# Fitting a helical minibinder to an SH3 domain-binding glutamic acid-rich-like protein

The surface covered by this 91-residue minibinder lies on the SH3 domain-binding glutamic acid-rich-like protein of Tenebrionidae. It combines an acidic helix bearing a methionine with a neighboring loop that offers backbone groups and an isoleucine.

Target sequence: MVVKVYISRTSGDMEIKSRQQAVLQILDSKKIIHEVIDIAEEDNKEQKEFMQKNATSIGATAMEPNPVHSLPPQIFNDGEYCGDYDEFEMANENKDLDRFLKLVPEEVEIHTSTAEMKISSNQQEEINDT

Starting binder: NAVLRRKIRILKRRLSYYIIEEGYYRKVVLRRMANGNEEEEELEERMEPRMRHARRFIRSLFRSFSPSERRRLFEQLSEEQREMLRRILAQ

Here is the predicted structure of the unmutated complex.
Amino acid sequence: MVVKVYISRTSGDMEIKSRQQAVLQILDSKKIIHEVIDIAEEDNKEQKEFMQKNATSIGATAMEPNPVHSLPPQIFNDGEYCGDYDEFEMANENKDLDRFLKLVPEEVEIHTSTAEMKISSNQQEEINDT
Amino acid sequence: NAVLRRKIRILKRRLSYYIIEEGYYRKVVLRRMANGNEEEEELEERMEPRMRHARRFIRSLFRSFSPSERRRLFEQLSEEQREMLRRILAQ
């Protein structure tokens, strides 16, 4: 199970660039293991087609008010669609990112923060103890 | 309040996208009915899942608002956005 973030590094759309940076910064700061897939790379043509087929969010920018395909960034867990920037941002605000990223079962037991501990805690605690 | 402000912004933005997408979808449906074009039938089939996903997200986000937060949301929506939200929630 690997969180995959589909981006376009060569996008000329500043809104897309800003959204991509925000997603990656949040994943890094929360120490969530993820893979970045640049759909602008020729070697990733098959991955670009996968994203275009399987990302079902709606969204737009000022430069692309009616896009034919869902705009990056798009977030998957392996082959399962999680959502786009807006949905990621809301999951983060609701402290529901693990469920949004499909890193936990669809019904989360209220009292267990164990998944959060596994994702972030042990290496950080050792640093703080010194 | 920073969390509420962000929730409202996202819901407003998604409603705006949905209004545009639904308008385009209706045009695609009308052209398909008039012409019976296979390309438009395929486009309609691709758009339906996107619109369904968007409605599901909008309903879920709206349900996360408290009653008082919903009042503040409605004050900030345009009339077109309010109408669309009501239609989505009624489905």
């Amino acid at each position: 199970m690997v969180v995959k973030v589909y981006i376009s590094r060569t996008s000329g759309d500043m809104e897309i660039k800003s959204r991509q940076q925000a997603v990656l910064q949040i994943l890094d700061s929360k120490k969530i293991i993820h893979e970045v897939i640049d759909i602008a790379e020729e070697d990733n043509k098959e991955q670009k087609e996968f994203m275009q087929k399987n990302a079902t969010s709606i969204g737009a920018t000022a430069m692309e008010p009616n896009p034919v395909h869902s705009l990056p960034p798009q977030i998957f867990n392996d082959g399962e669609y999680c959502g786009d920037y807006d949905e990621f941002e809301m999951a983060n605000e609701n402290k529901d990112l693990d469920r949004f990223l499909k890193l936990v079962p669809e019904e989360v037991e209220i009292h267990t923060s164990t998944a959060e501990m596994k994702i972030s805690s042990n290496q950080q605690e050792e640093i703080n103890d010194t | 309040n920073a969390v509420l402000r962000r929730k409202i912004r996202i819901l407003k933005r998604r409603l705006s996208y949905y209004i545009i997408e639904e308008g385009y979808y209706r045009k695609v449906v009308l052209r398909r009915m008039a012409n019976g074009n296979e390309e438009e039938e395929e486009l309609e089939e691709r758009m339906e899942p996107r619109m369904r996903h968007a409605r599901r997200f909008i309903r879920s986000l709206f349900r996360s608002f408290s009653p008082s937060e919903r009042r503040r949301l409605f004050e900030q929506l345009s009339e077109e956005q309010r109408e669309m939200l009501r239609r989505i929630l009624a489905q």

The binder's first and second helices lie across the target's helix, around Asp86 to Glu93, and its loop, around Thr56 to Ala60. All structures and effects on binding are computed estimates, and none has been tested by experiment. Each round makes one or more swaps in the best design so far. Residues belong to the binder unless assigned to the target.

## The acidic helix and its border

Round 1 changes arginine 13 to valine in the first helix, where Arg13 forms a salt bridge with target Asp86. The modeled complex suggests that the swap loosens binding relative to the start. Val13 makes no lasting contact and the binder shifts, probably because a short, uncharged side chain cannot engage the acid.

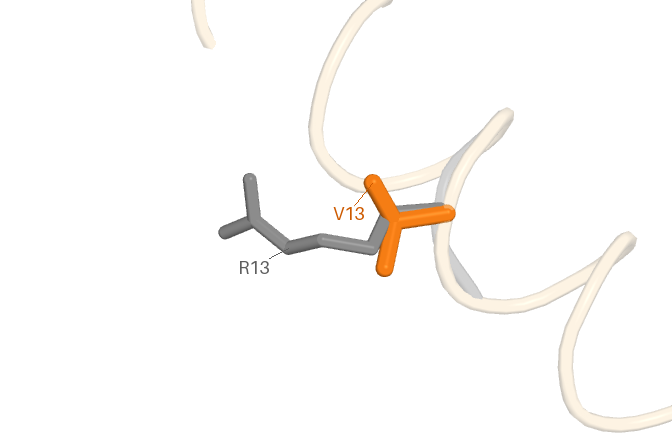
Arginine 13 to valine, with the old side chain gray and the new orange; target residues, blue in other close-ups, are too distant to appear. Each close-up shows one of several predicted models, with close polar atoms joined by dashes; some don't hold up in repeat predictions, and the text doesn't count them.

Round 2 changes arginine 14 to tyrosine. Arg14 pairs with target Asp84 and Asp86 and leans on target Ile58. The modeled variant is seemingly a weaker binder than the start. Tyr14 keeps only the isoleucine contact, the binder moves, and Tyr17 loses target Gly59 and Ala60. A bulky ring may fit poorly between helix and loop.

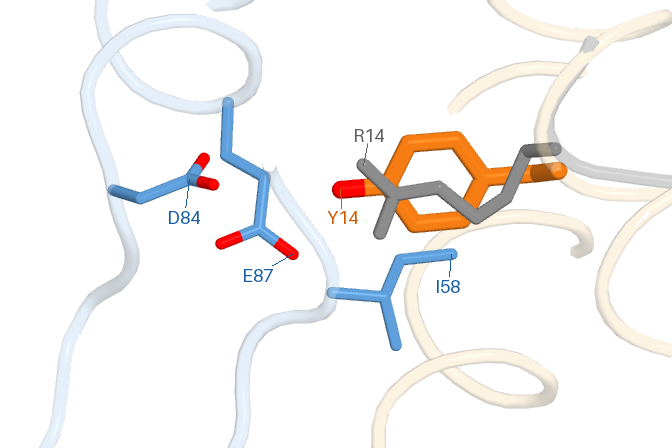
Arginine 14 to tyrosine, beside target Ile58, Asp84 and Glu87.

Round 3 changes histidine 53 to phenylalanine in the second helix. His53 sits among target Thr56, Ser57 and Tyr81 and hydrogen-bonds to target Glu87. The predicted call: far worse. No reliable placement of the binder emerges, so one can only infer that this partly polar site disfavors a larger, nonpolar ring.

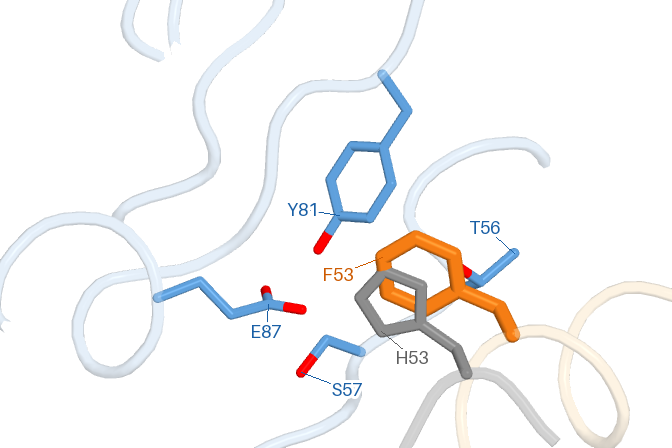
Histidine 53 to phenylalanine, among target Thr56, Ser57, Tyr81 and Glu87.

Round 4 changes phenylalanine 57 to methionine, one turn along, where the ring rests against target Glu87 and Met90. Modeling suggests looser binding than at the start. The binder's position becomes uncertain; a flexible chain may be a poor substitute for a flat, rigid packing surface.

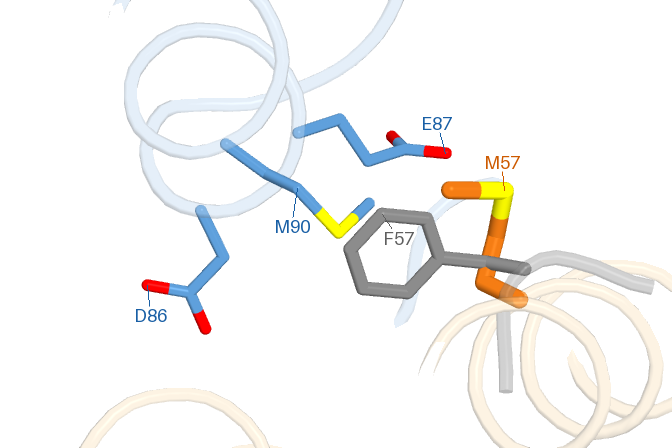
Phenylalanine 57 to methionine, near target Asp86, Glu87 and Met90.

## Around the target's Ile58

Round 5 changes glutamate 21 to tyrosine, alanine 54 to isoleucine and leucine 61 to tyrosine. Glu21 and Ala54 touch target Ile58, while Leu61 touches target Met90. Modeled with the target, the variant seems a far weaker binder, and the starting design stays. No convincing complex forms. All three side chains grow, so crowding is plausible, but no single swap can be blamed.

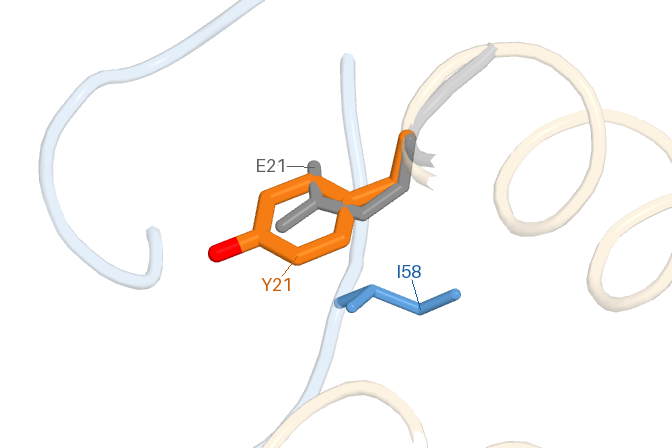
Glutamate 21 to tyrosine, overlaid on the earlier pose beside target Ile58.

Round 6 changes only glutamate 21 to alanine, at the same first-helix contact with target Ile58. The predicted call: better, making this the best design so far. Ala21 meets target Pro67, Tyr24 reaches target Asn66, and Arg14 and Arg50 gain hydrogen bonds to the target backbone at Ile58 and Gln52, respectively. A small, neutral side chain probably lets the helix settle against this nonpolar stretch of loop.

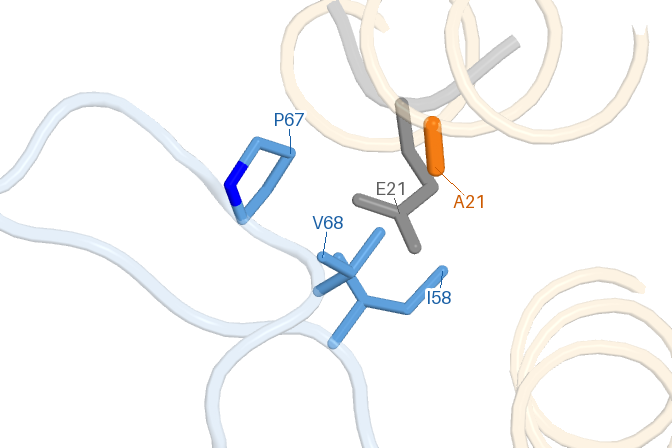
Glutamate 21 to alanine, with target Ile58, Pro67 and Val68.

Round 7 changes isoleucine 20 to aspartate, arginine 50 to asparagine and phenylalanine 57 to lysine. Ile20 grazes target Pro65, Arg50 hydrogen-bonds to the loop, and Phe57 covers target Asp86, Glu87 and Met90. Modeling suggests much looser binding than for the Ala21 design. The binder has no dependable placement. Lost loop bonds and lost ring packing could both contribute.

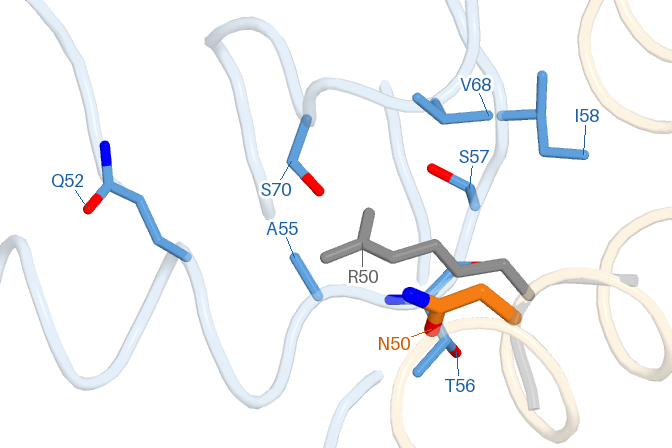
Arginine 50 to asparagine, overlaid on the earlier pose near target Gln52, Ala55, Thr56 and Ser70.

Round 8 changes tyrosine 18 to valine, at another first-helix contact with target Ile58. The modeled variant is seemingly a weaker binder than the best design so far. Val18 loses steady contact and the binder shifts, although Tyr24 picks up target Val68. Valine is probably too short to reach the isoleucine.

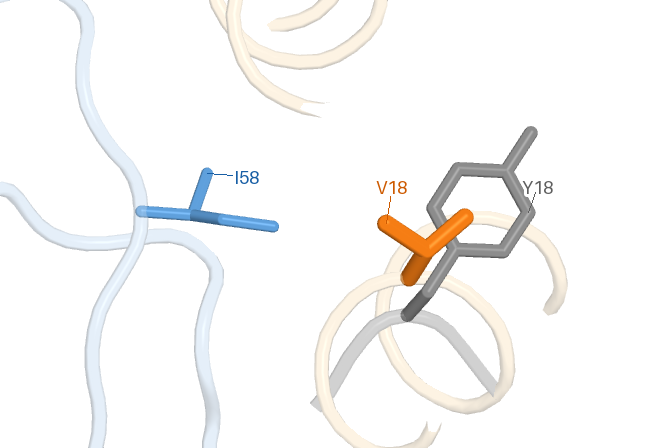
Tyrosine 18 to valine, beside target Ile58.

Round 9 changes arginine 50 to leucine. From the second helix, Arg50 hydrogen-bonds to target Ser70 and the backbone of target Gln52 and Ala55, while lying against target Thr56 and Ile58. The predicted call: far worse. Leu50 nestles against target Thr56, Ser57, Ile58 and Val68, but its side chain cannot donate hydrogen bonds. Packing alone apparently cannot replace them.

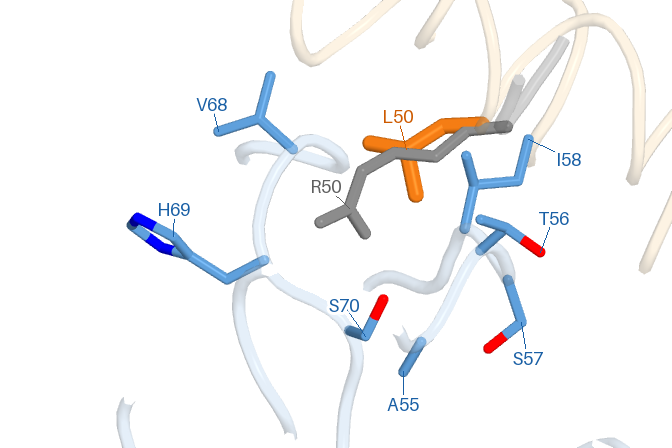
Arginine 50 to leucine, with target Ala55 to Ile58 and Val68 to Ser70.

Round 10 changes arginine 14 to asparagine, arginine 46 to glutamine and methionine 51 to phenylalanine. Arg14 bonds to target Asp84, Asp86 and the Ile58 backbone; the other two, in the second helix, have no regular partner. The modeled complex suggests much tighter binding, and all three swaps join Ala21 in the best design so far.

Asn14 hydrogen-bonds to target Asp86, Gln46 brushes target Val68, and Phe51 presses on target Ile58, as Ala21 now does too. Arg50 adds bonds to the backbone of target Ser57 and Pro67. A closer fit around the loop may explain the gain, though no swap is isolated. The salt bridges of Arg14 are evidently dispensable in this combination.

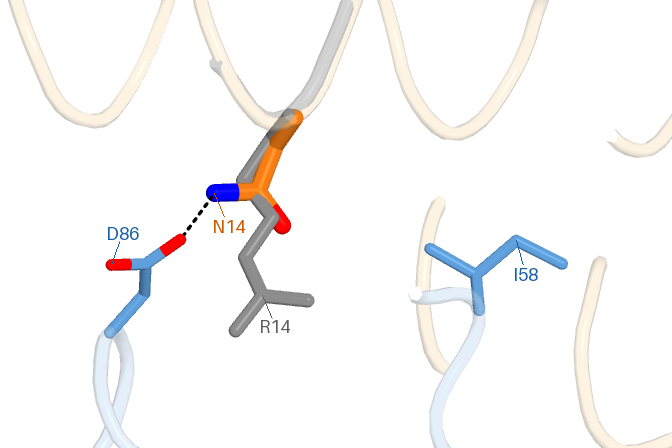
Arginine 14 to asparagine, with target Ile58 and Asp86.

## The periphery and the central contacts

Round 11 changes leucine 89 to histidine in the fourth helix, where Leu89 only skims target Gln124. The modeled variant seems no different as a binder and is not kept. His89 finds no steady partner, and there is probably little to lose here.

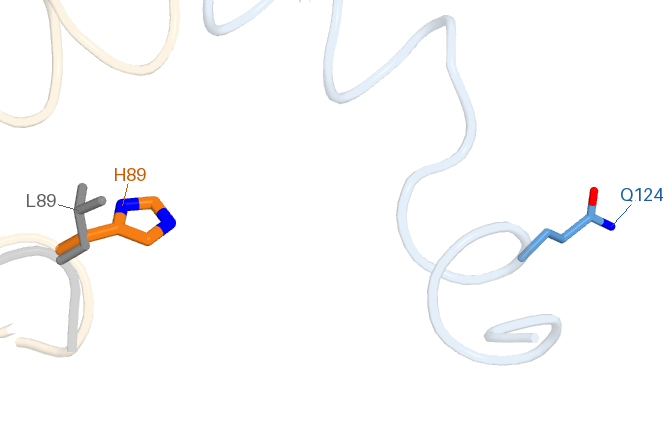
Leucine 89 to histidine, near target Gln124.

Round 12 changes isoleucine 10 to glycine, phenylalanine 51 to isoleucine and histidine 53 to isoleucine. Ile10 covers target Asp86, Glu89 and Met90, Phe51 meets target Ile58, and His53 hydrogen-bonds to target Thr56 and Glu87. The predicted call: far worse. Without a trustworthy complex the cause is unresolved, though glycine removes packing and tends to destabilize helices, and position 53 again becomes nonpolar.

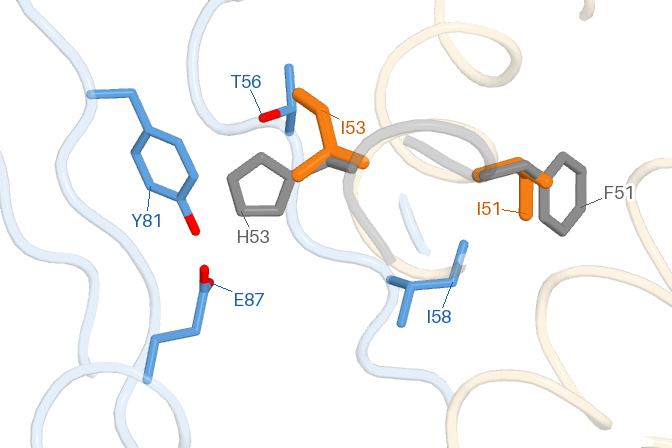
Histidine 53 and phenylalanine 51, each to isoleucine, overlaid on the earlier pose with target Thr56, Ile58, Tyr81 and Glu87.

Round 13 changes tyrosine 17 to asparagine. In the first helix, Tyr17 lies along target Ile58, Gly59 and Ala60 and hydrogen-bonds to target Arg19. The modeled complex suggests looser binding than for the best design so far. Asn17 only grazes the loop, and Arg50 loses its bond to target Pro67. New packing by Tyr18, Tyr24 and Met47 apparently fails to make up for the missing ring.

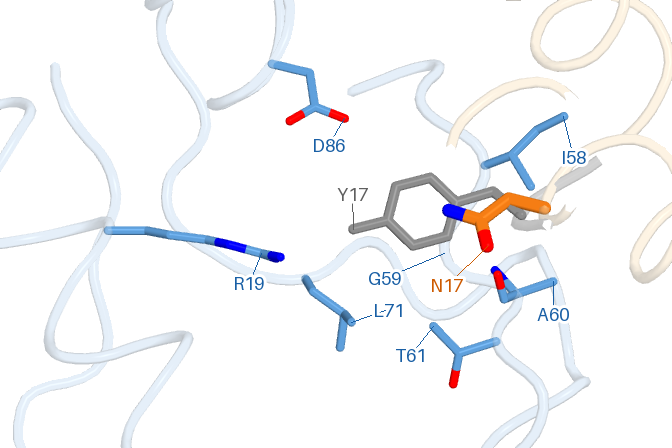
Tyrosine 17 to asparagine, with target Arg19 and Ile58 to Thr61.

Round 14 changes glutamate 79 to lysine, at a fourth-helix position with no lasting target contact. Modeled in the complex, the variant seems to bind about as well, and Glu79 stays. Lys79 also lacks a partner, which probably explains why reversing the charge matters little.

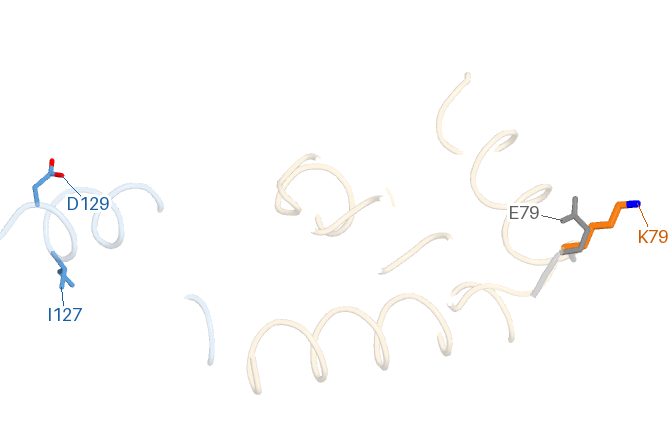
Glutamate 79 to lysine, with target Ile127 and Asp129.

Round 15 changes histidine 53 to serine, phenylalanine 74 to isoleucine and leucine 89 to arginine. His53 contacts target Thr56, Tyr81 and Glu87, Phe74 in the third helix touches target Ile127, and Leu89 skims target Gln124. The predicted call: about the same, so none is kept. Ser53 retains only packing against target Thr56, and the other two lose touch. Unless those swaps compensate, the histidine's hydrogen bonds are not essential here, and a small polar residue may be tolerated where bulky nonpolar ones are not.

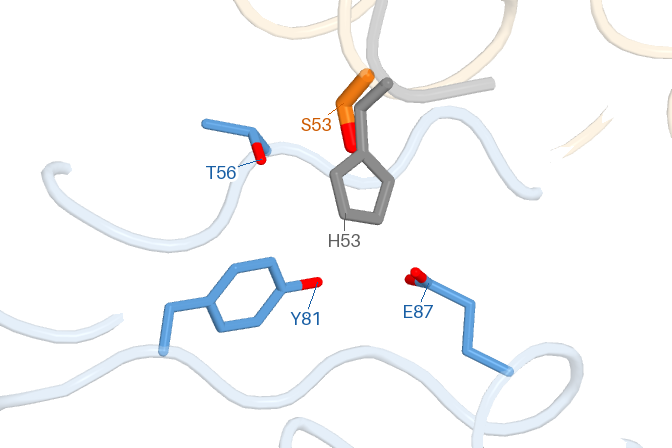
Histidine 53 to serine, with target Thr56, Tyr81 and Glu87.

## The target's loop and the binder's outer helices

Round 16 changes isoleucine 20 to tyrosine, arginine 50 to alanine and phenylalanine 51 to valine. Ile20 rests on target Ala60, Thr61 and Pro65, Arg50 grips the target backbone, and Phe51 covers target Ile58. The modeled complex suggests much looser binding. Tyr20 keeps only target Pro65, Ala50 keeps only target Thr56, and Val51 scarcely reaches the isoleucine. The loop is probably released at several points together.

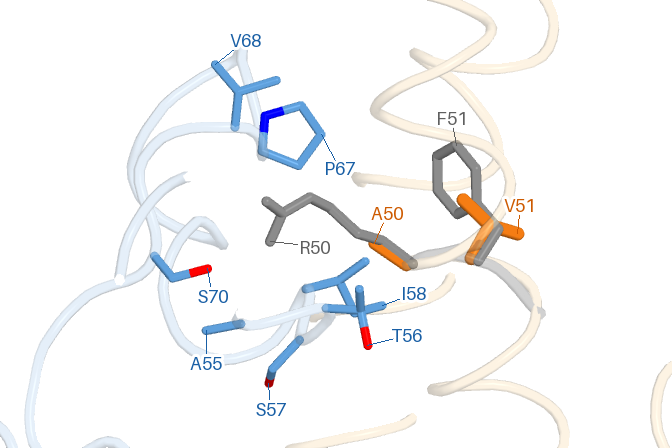
Arginine 50 to alanine and phenylalanine 51 to valine, with target Ala55 to Ile58, Pro67 and Val68.

Round 17 changes tyrosine 17 to arginine, arginine 50 to alanine and arginine 86 to phenylalanine. Tyr17 and Arg50 hold the loop, while Arg86 in the fourth helix brushes target Ile127. The modeled variant is seemingly a weaker binder than the best design so far. The binder shifts, Arg17 forms salt bridges with target Asp84 and Asp86, and Phe86 has no steady partner. The new charge pairs may partly offset the backbone bonds that Ala50 cannot make.

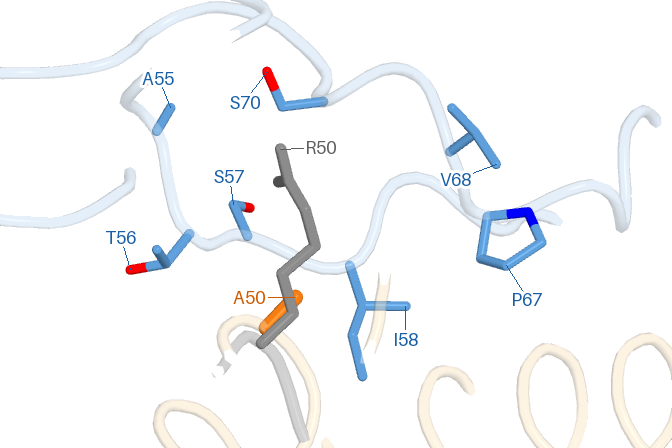
Arginine 50 to alanine, with target Thr56, Ser57, Pro67 and Val68.

Round 18 changes arginine 70 to tyrosine, at a third-helix position without a regular target partner. The predicted call: no real difference, and Arg70 stays. Tyr70 likewise makes no lasting contact, suggesting that this position lies outside the working interface.

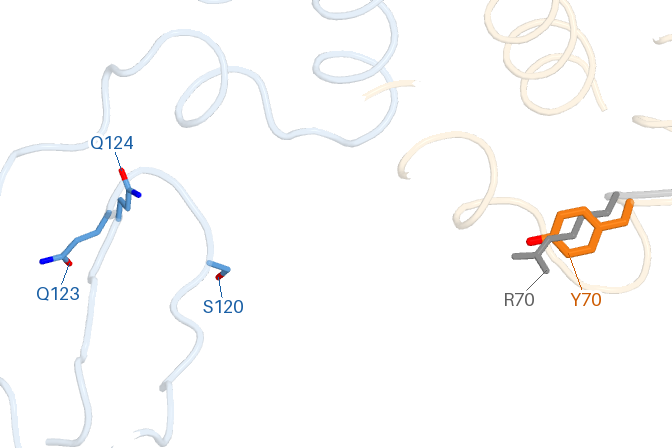
Arginine 70 to tyrosine, with target Ser120, Gln123 and Gln124.

## The whole interface

The best design overall comes from round 10 and is predicted to bind far better than the start. It carries arginine 14 to asparagine, glutamate 21 to alanine, arginine 46 to glutamine and methionine 51 to phenylalanine.

Final binder: NAVLRRKIRILKRNLSYYIIAEGYYRKVVLRRMANGNEEEEELEEQMEPRFRHARRFIRSLFRSFSPSERRRLFEQLSEEQREMLRRILAQ

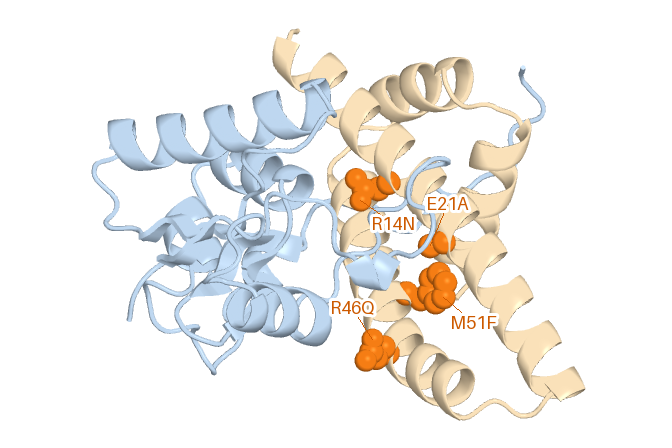
The final complex, with the target pale blue, the binder pale orange and side chains that differ from the start as orange spheres.

On the target's loop, the predictions favor backbone hydrogen bonds combined with close packing around Ile58. That means arginine at binder position 50, tyrosine at 17 and a small, neutral residue at 21. Tyrosine is preferred to valine at 18, at least before round 10. Phe51 and Asn14 are favored as part of a set with Gln46.

Along the target's acidic helix, the predictions favor arginine at binder position 13, phenylalanine at 57, and histidine or possibly a small polar residue at 53. Ile10 and Leu61 also cover target Met90, though neither is tested alone. The swaps tried in the third and fourth helices offer no evident gain. The changes to avoid are replacing Arg50, giving up the rings at 17 or 57, putting tyrosine at 14 or a bulky nonpolar residue at 53, and enlarging positions 21, 54 and 61 together.